Scientist: The target is damage-inducible protein DinB from Cyanophyceae: MKIAERYIVLASHNQRMNARLFRLVSSLDVASQTEDKGAFFGSILGTLNHIIFGNHFLLTRVRALINRPSPLDAIPPQWDFQPDKQYGASVAELATICADIDQAVCEFVSTLDERDLGKETDDAIPLWALLDQLFQHQTHHRGQATTLLSQCGVDYPSFADVIGTLQGESAPF

The starting minibinder is: MKTDEEYIQEAKDLIEEAEKKGVDSREEKMEYARKLFKIINEGNLVLKMFFSMLMYAASMYGLL

Modelled complex:
Amino acid sequence: MKIAERYIVLASHNQRMNARLFRLVSSLDVASQTEDKGAFFGSILGTLNHIIFGNHFLLTRVRALINRPSPLDAIPPQWDFQPDKQYGASVAELATICADIDQAVCEFVSTLDERDLGKETDDAIPLWALLDQLFQHQTHHRGQATTLLSQCGVDYPSFADVIGTLQGESAPF
Amino acid sequence: MKTDEEYIQEAKDLIEEAEKKGVDSREEKMEYARKLFKIINEGNLVLKMFFSMLMYAASMYGLL
Repeated sequence: MKIAERYIVLASHNQRMNARLFRLVSSLDVASQTEDKGAFFGSILGTLNHIIFGNHFLLTRVRALINRPSPLDAIPPQWDFQPDKQYGASVAELATICADIDQAVCEFVSTLDERDLGKETDDAIPLWALLDQLFQHQTHHRGQATTLLSQCGVDYPSFADVIGTLQGESAPF
Repeated sequence: MKTDEEYIQEAKDLIEEAEKKGVDSREEKMEYARKLFKIINEGNLVLKMFFSMLMYAASMYGLL
């Protein structure tokens, strides 16, 4: 099995989980979305903005490392990074931005080969580790967001079912 | 005008200051994170800093 095929599944899973998260959050009123509930980034909305920050921050390094035209070029560049930067004022705006990034990432990982995954930063960090960080970061903050959903009384299905993604969107093993 | 090495040293000094102080509250962590990213932005360091240094800073502040 090629390692690059693993990332096709991980990117699809990440896209599905983000779409699910935004759909669930959209069912809440704006007050519930924006209330500071004591999370690290305050509110559900603040947590969603930070997910987008992490995407821009990590993908800037990914684009520089691969150093060639790619599907990531569809993502508008960002240069003034702040971890609490607001990329949009509503859940709907953030959903669109996140969906566009996630689609570009899905397309991007499908172009990778084993050699690409081994390309390294100045301090020997391979591309595959940057990709794992991209997905782990979002999984972490989705966990914060789903905790806030539980506090709002929202019942939700699993966000951890990578096997379900593999079985539902890909050919059988 | 500051060199890349001077900006990188400022980032290192800020991280060391936060560790020595024992930064533990959400508000204080975010304040140090904002200061760190101000240095990164002013020095155009996002492509120039060693990735391990960026990841250490991010981990310390709960950003990544």

All structures and binding outcomes here are computed, and none has been measured.

The first candidate is F37I. The binder's F37, on helix 2, rests against target F53, F57, F81 and P83. Is this variant predicted to bind more strongly?

Colleague: No, it is predicted to bind more weakly, so the starting sequence remains the working design. Isoleucine keeps target F81 and P83 but misses F53 and F57, probably because it lacks the ring's reach. Binder R26 also loses target D36, G38 and A39.

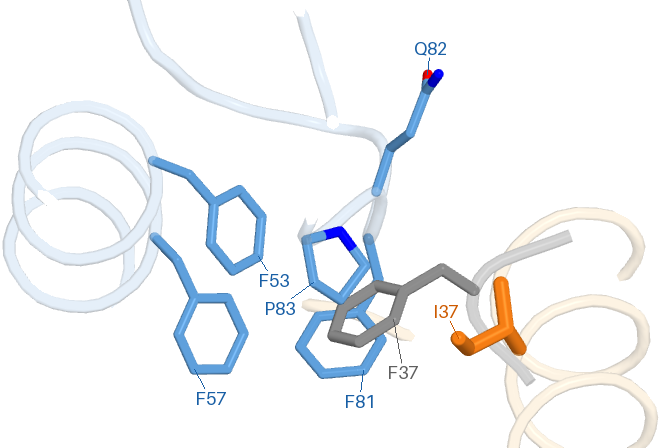
Binder mutation F37I, with the old side chain gray, the new one orange, and target F53, F57, F81, Q82 and P83 blue. Dashes in these pictures mark polar contacts in a single prediction; a bond that most other predictions lack is treated as absent in the text.

Scientist: The binder's last residue, L64, touches target F57, L58 and H137 and makes a backbone hydrogen bond to Q133. True or false: L64M changes predicted binding very little.

Colleague: True, and it is not adopted. Methionine has no steady partner on the target, which suggests that leucine's packing here is dispensable.

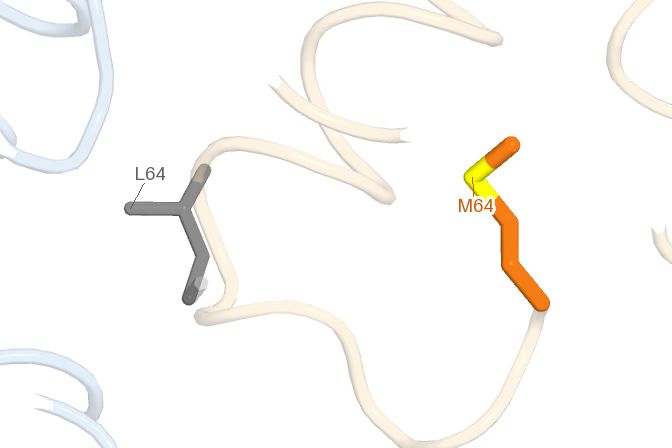
L64M, with the old binder laid onto the new pose and no target residue close enough to draw.

Scientist: Say what F37Y does to the interaction. It adds a hydroxyl to the binder ring lying among target F53, F57, F81 and P83.

Colleague: Nothing notable; the modelled interaction holds, and phenylalanine stays. Tyrosine meets the same residues, so the six-membered ring they share is probably what suits this aromatic patch.

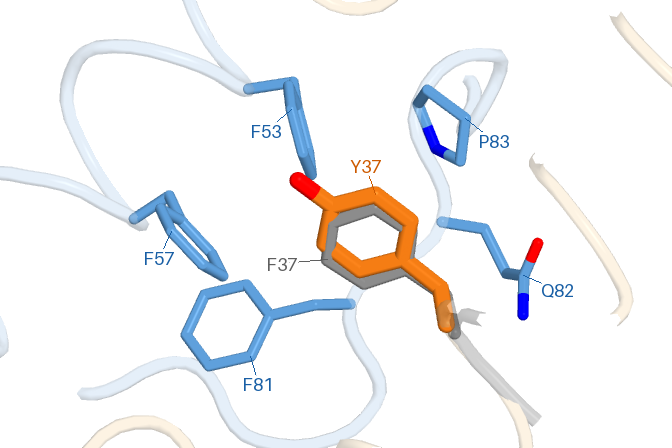
F37Y among target F53, F57, F81 and P83.

Scientist: Binder L54, on helix 3, only grazes target F57. Is L54M predicted to bind more strongly?

Colleague: No, it appears comparable, so leucine stays. Methionine makes no lasting target contact, and exchanging hydrophobic side chains at such a marginal contact seems to matter little.

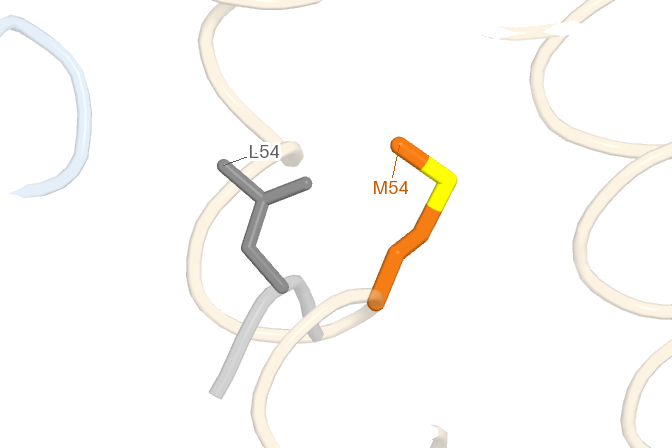
L54M, with the old binder superimposed on the new pose.

Scientist: On binder helix 2, R34 forms a salt bridge with target D84 and a backbone hydrogen bond to Q82. True or false: R34H leaves binding much as it is.

Colleague: False; predicted binding improves, and this becomes the working design. Histidine lies against target D84 and hydrogen-bonds to it, while binder R26 loses target D36 and G38. A compact polar ring may fit beside that aspartate better than a long, flexible arginine.

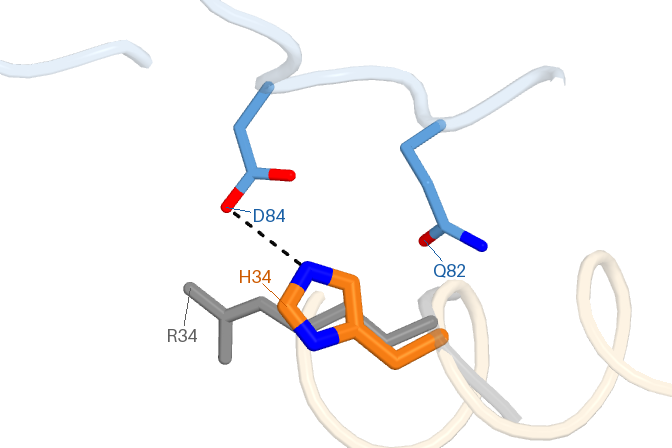
R34H beside target Q82 and D84.

Scientist: What does F37W do? It enlarges the binder ring that meets target F53, F57, F81 and P83.

Colleague: It greatly loosens the predicted interaction and is discarded. No reliable binding pose emerges, so its contacts are unknown. The double ring is plausibly too bulky for a site that accepts phenylalanine or tyrosine.

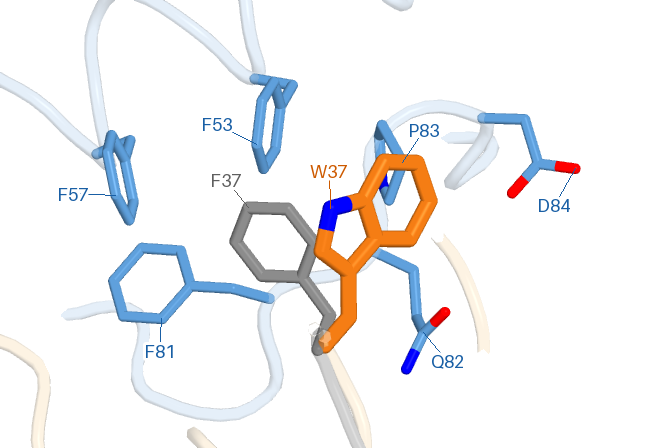
F37W laid onto the earlier design's pose, with target F53, F57, F81 and P83.

Scientist: Binder F51, on helix 3, sits against target L58, R61, I125 and L130, with a backbone hydrogen bond to D123. Is F51Y expected to bind more strongly?

Colleague: No, it is expected to bind far more weakly, and is dropped. Tyrosine keeps target L58, R61 and L130 and adds F57, but loses I125 and the D123 bond. Accommodating the hydroxyl may shift the residue away from that target loop.

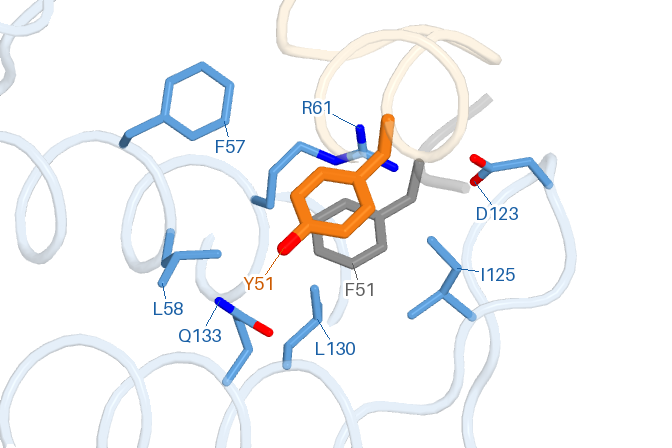
F51Y with target F57, L58, R61, D123, I125 and L130.

Scientist: F51I instead removes that binder ring from between target L58, R61, I125 and L130. True or false: binding changes very little.

Colleague: False; computed binding deteriorates sharply, so the working design is unchanged. The candidate cannot be placed on the target with confidence. In this binder, the smaller, branched side chain may leave too much hydrophobic space unfilled.

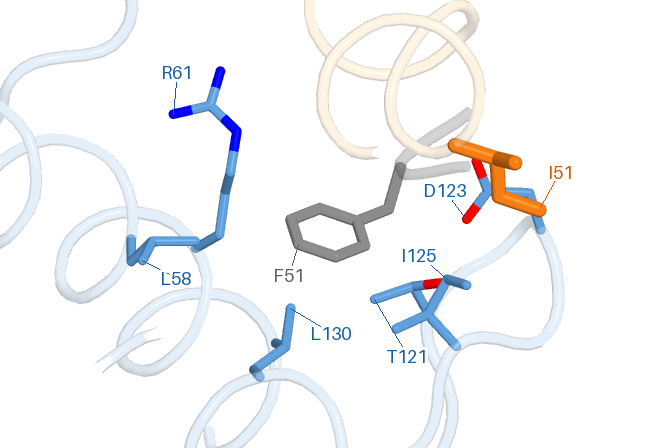
F51I with target L58, R61, T121, D123, I125 and L130.

Scientist: V23 lies in a binder loop and has no steady target contact. Say what V23L does to the interaction.

Colleague: It tightens the predicted interaction and joins R34H in the working design. Leucine has no steady target contact either. Elsewhere, binder L47 gains target R61 and A64, and binder L64 loses target H137. The effect is presumably indirect, and the contacts don't establish its cause.

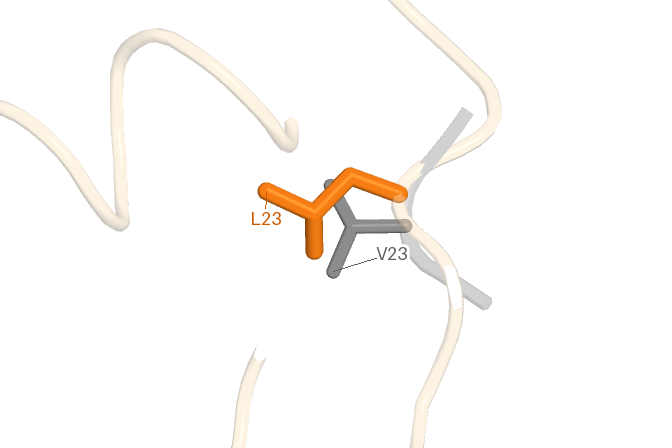
V23L, with no target residue close enough to draw.

Scientist: The binder's terminal L64 now leans on target Q133. Is L64N predicted to bind more strongly?

Colleague: No, the prediction is much weaker binding, so leucine stays. Asparagine only brushes target H137, H140 and H141. Binder R26 and H34 gain contacts, but binder N41 and S52 lose hydrogen bonds to target D80 and D123, respectively, and binder F50 leaves target D122. Since methionine is tolerated in the starting design, this end may prefer a hydrophobic side chain.

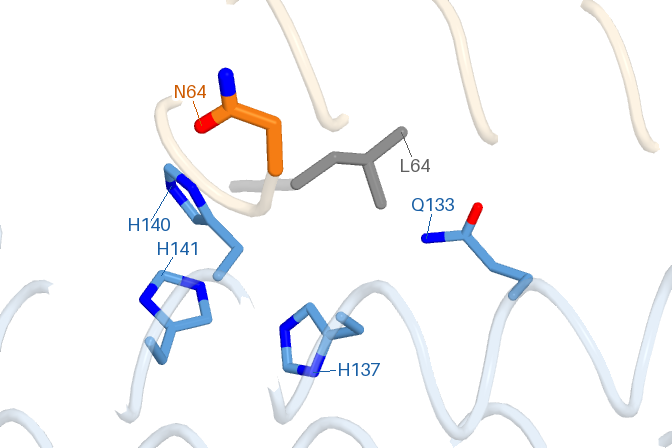
L64N near target Q133, H137, H140 and H141.

Scientist: Next is R26W/G62Q/L63F. Binder R26, on helix 2, contacts target F40, which G62 in the binder's tail just skims. Binder L63 touches target F41 and P83, with backbone hydrogen bonds to H50, H137 and H141. True or false: binding barely changes.

Colleague: False; predicted binding deteriorates greatly, with no trustworthy pose, and none of these is kept. Added bulk might dislodge the tail from the target's histidines, but no single mutation can be blamed.

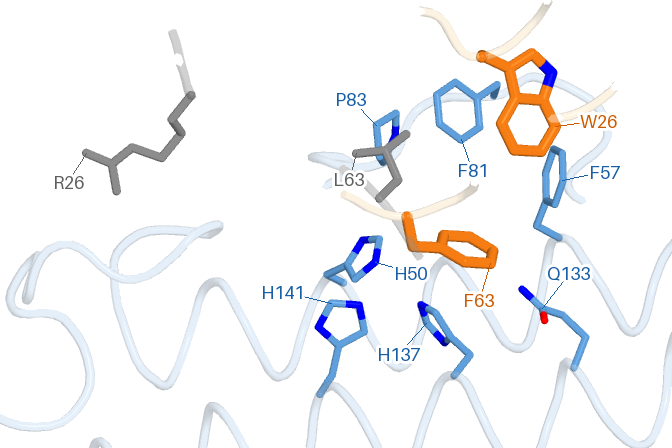
L63F and R26W, with target H50, F57, F81, P83, H137 and H141.

Scientist: What does I40V do? Binder I40 is on helix 2, without a stable target contact.

Colleague: It loosens the modelled interaction and is set aside. Valine also lacks a steady partner. Although binder H34, F51 and S52 gain contacts, hydrogen bonds from binder N41 to target D80 and from binder V46 to target R61 disappear, and binder L47 leaves target T60. Isoleucine may help position its neighbours.

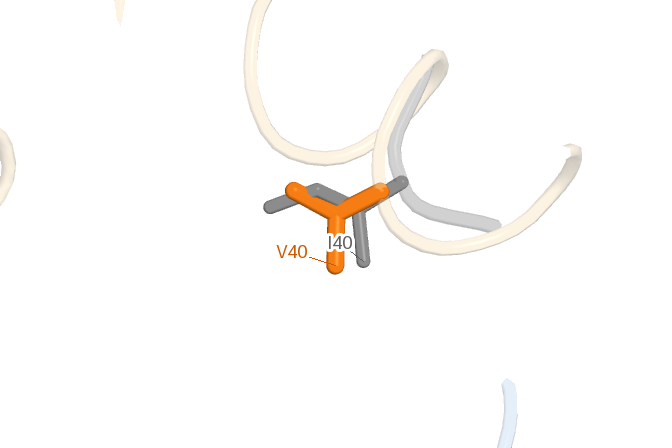
I40V, with no target residue within drawing range.

Scientist: In the binder loop before helix 3, L47 lies against target T60, R61 and A64. Is L47M predicted to bind more strongly?

Colleague: No, it is predicted to bind more weakly, so leucine stays. Methionine retains only target A64. Leucine's branched end probably covers this stretch of target helix better than a slender, flexible chain.

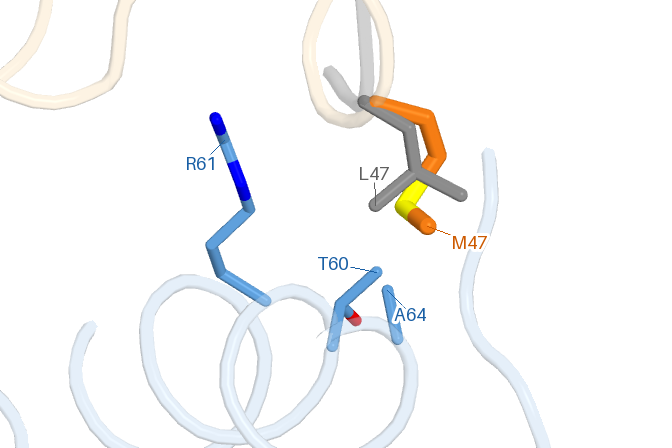
L47M beside target T60, R61 and A64.

Scientist: F51I/A58M/Y61M alters binder helix 3. F51 contacts target L58, R61, I125 and L130, with a backbone bond to D123. Binder A58 has no steady contact, and binder Y61 grazes target F40. True or false: binding changes very little.

Colleague: False; predicted binding improves, and all three enter the working design. Binder I51 meets target R61, T121 and I125 and keeps the D123 bond. Binder M58 reaches target F53 and F57, while binder M61 only skims target F40. Binder L63 gains packing against target H50, and binder H34 loses its backbone bond to target Q82.

F51I alone fares very badly, so its surroundings matter. The new methionine packing on the aromatic patch may compensate for the lost ring, but no candidate isolates A58M or Y61M, and V23L is now present too.

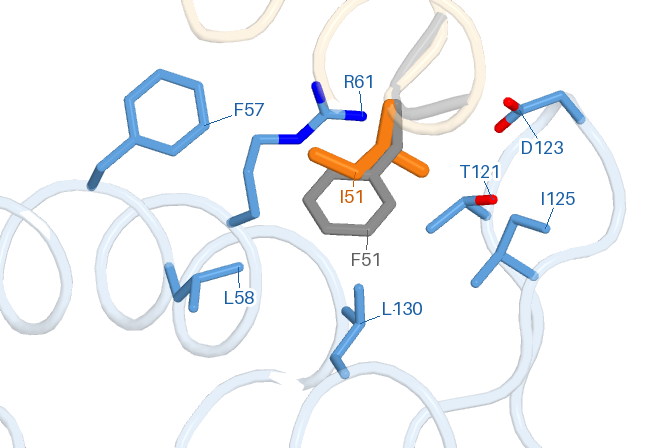
F51I in the combined candidate, with target F57, R61, T121, D123 and I125.

Scientist: Say what M30N/S52M/M55Y does. Binder M30, on helix 2, touches target F40 and F41. On helix 3, binder S52 hydrogen-bonds to target D123 through backbone and side chain and touches I125, while binder M55 meets target F57, L58 and Q133.

Colleague: It severely loosens the predicted interaction, leaves the pose uncertain and is rejected. Polar asparagine beside aromatic rings, loss of serine's hydroxyl or crowding by tyrosine could each contribute, but their effects cannot be separated.

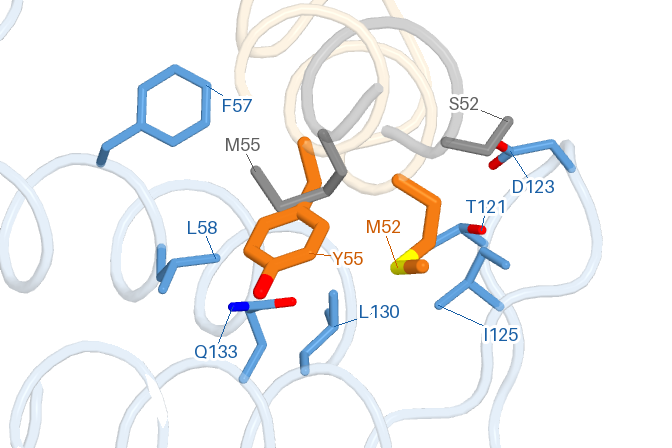
M55Y and S52M laid onto the earlier design's pose, with target F57, L58, D123, I125 and Q133.

Scientist: Binder loop residue V46 nestles against target F57, T60, W79 and F81, with a backbone hydrogen bond to R61. Is V46L predicted to bind more strongly?

Colleague: No, it appears comparable, and valine stays. Leucine loses target W79 but keeps the rest, and binder I51 gains target F57. The site seems to accept either aliphatic side chain.

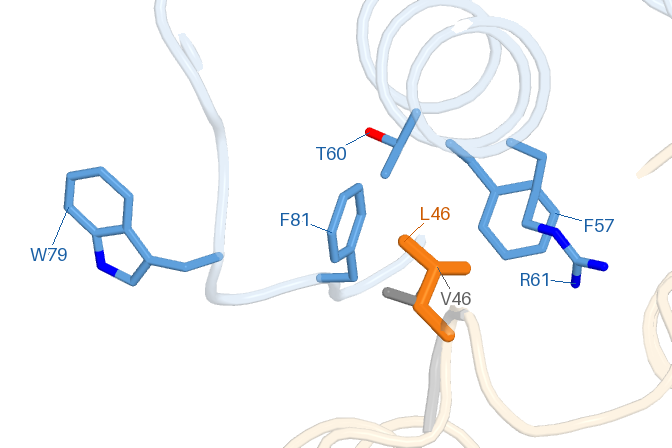
V46L among target F57, T60, R61, W79 and F81.

Scientist: K38, on binder helix 2, only brushes target Q82. True or false: K38Q makes little difference.

Colleague: False; computed binding deteriorates steeply, so lysine stays. Glutamine has no steady target contact, and binder M58 loses target F53. Losing the positive charge might matter, but the contacts don't explain so large an effect.

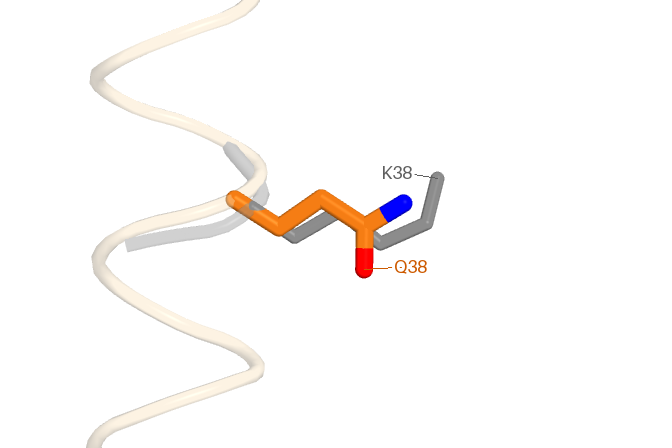
K38Q, with the old binder overlaid on the new pose.

Scientist: What does F37V do? It replaces the binder ring against target F53, F57, F81 and P83 with a short, branched side chain.

Colleague: It greatly loosens the predicted interaction and is not kept. Valine reaches only target F81 and Q82. Binder A33, H34 and L54 gain contacts, but binder M30 loses target F40, and binder N41 loses its packing against target D80 and its bond to the F81 backbone. Like isoleucine, valine probably cannot span the aromatic patch, and it is smaller still.

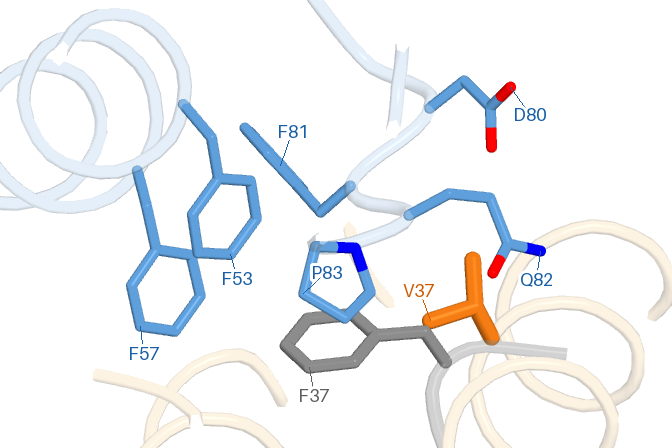
F37V with target F53, F57, D80, F81, Q82 and P83.

Scientist: Which design comes out best overall?

Colleague: The one carrying V23L/R34H/F51I/A58M/Y61M, which has a confidently modelled interface and is predicted to bind far better than the start: MKTDEEYIQEAKDLIEEAEKKGLDSREEKMEYAHKLFKIINEGNLVLKMFISMLMYAMSMMGLL

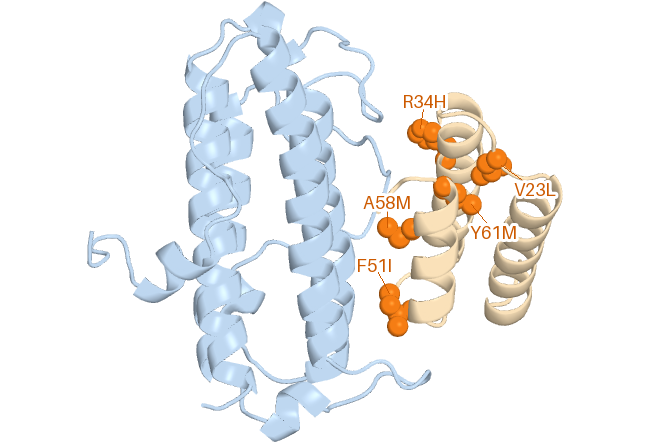
The whole final complex, with the target pale blue, the binder pale orange and side chains that differ from the start as orange spheres.

Scientist: What does this target want from a binder?

Colleague: The predictions favor hydrophobic cover for target F53, F57 and F81. That means phenylalanine or tyrosine at binder position 37, and valine or leucine at 46. Methionine at 58 joins them, though it is favored only as part of F51I/A58M/Y61M. Binder L47 covers target T60 and A64, binder M55 meets target F57 and L58, and binder M30 lies on target F40 and F41.

Around that core, the favored design hydrogen-bonds to aspartates: binder H34, N41 and S52 pair with target D84, D80 and D123, respectively. The backbone of binder L63 engages target H50 and H137. The predictions also favor binder L23, K38 and I40 despite their scant target contact.

In the binder, they argue against tryptophan or small branched residues at 37, methionine at 47, tyrosine or an unaccompanied isoleucine at 51, and asparagine at 64.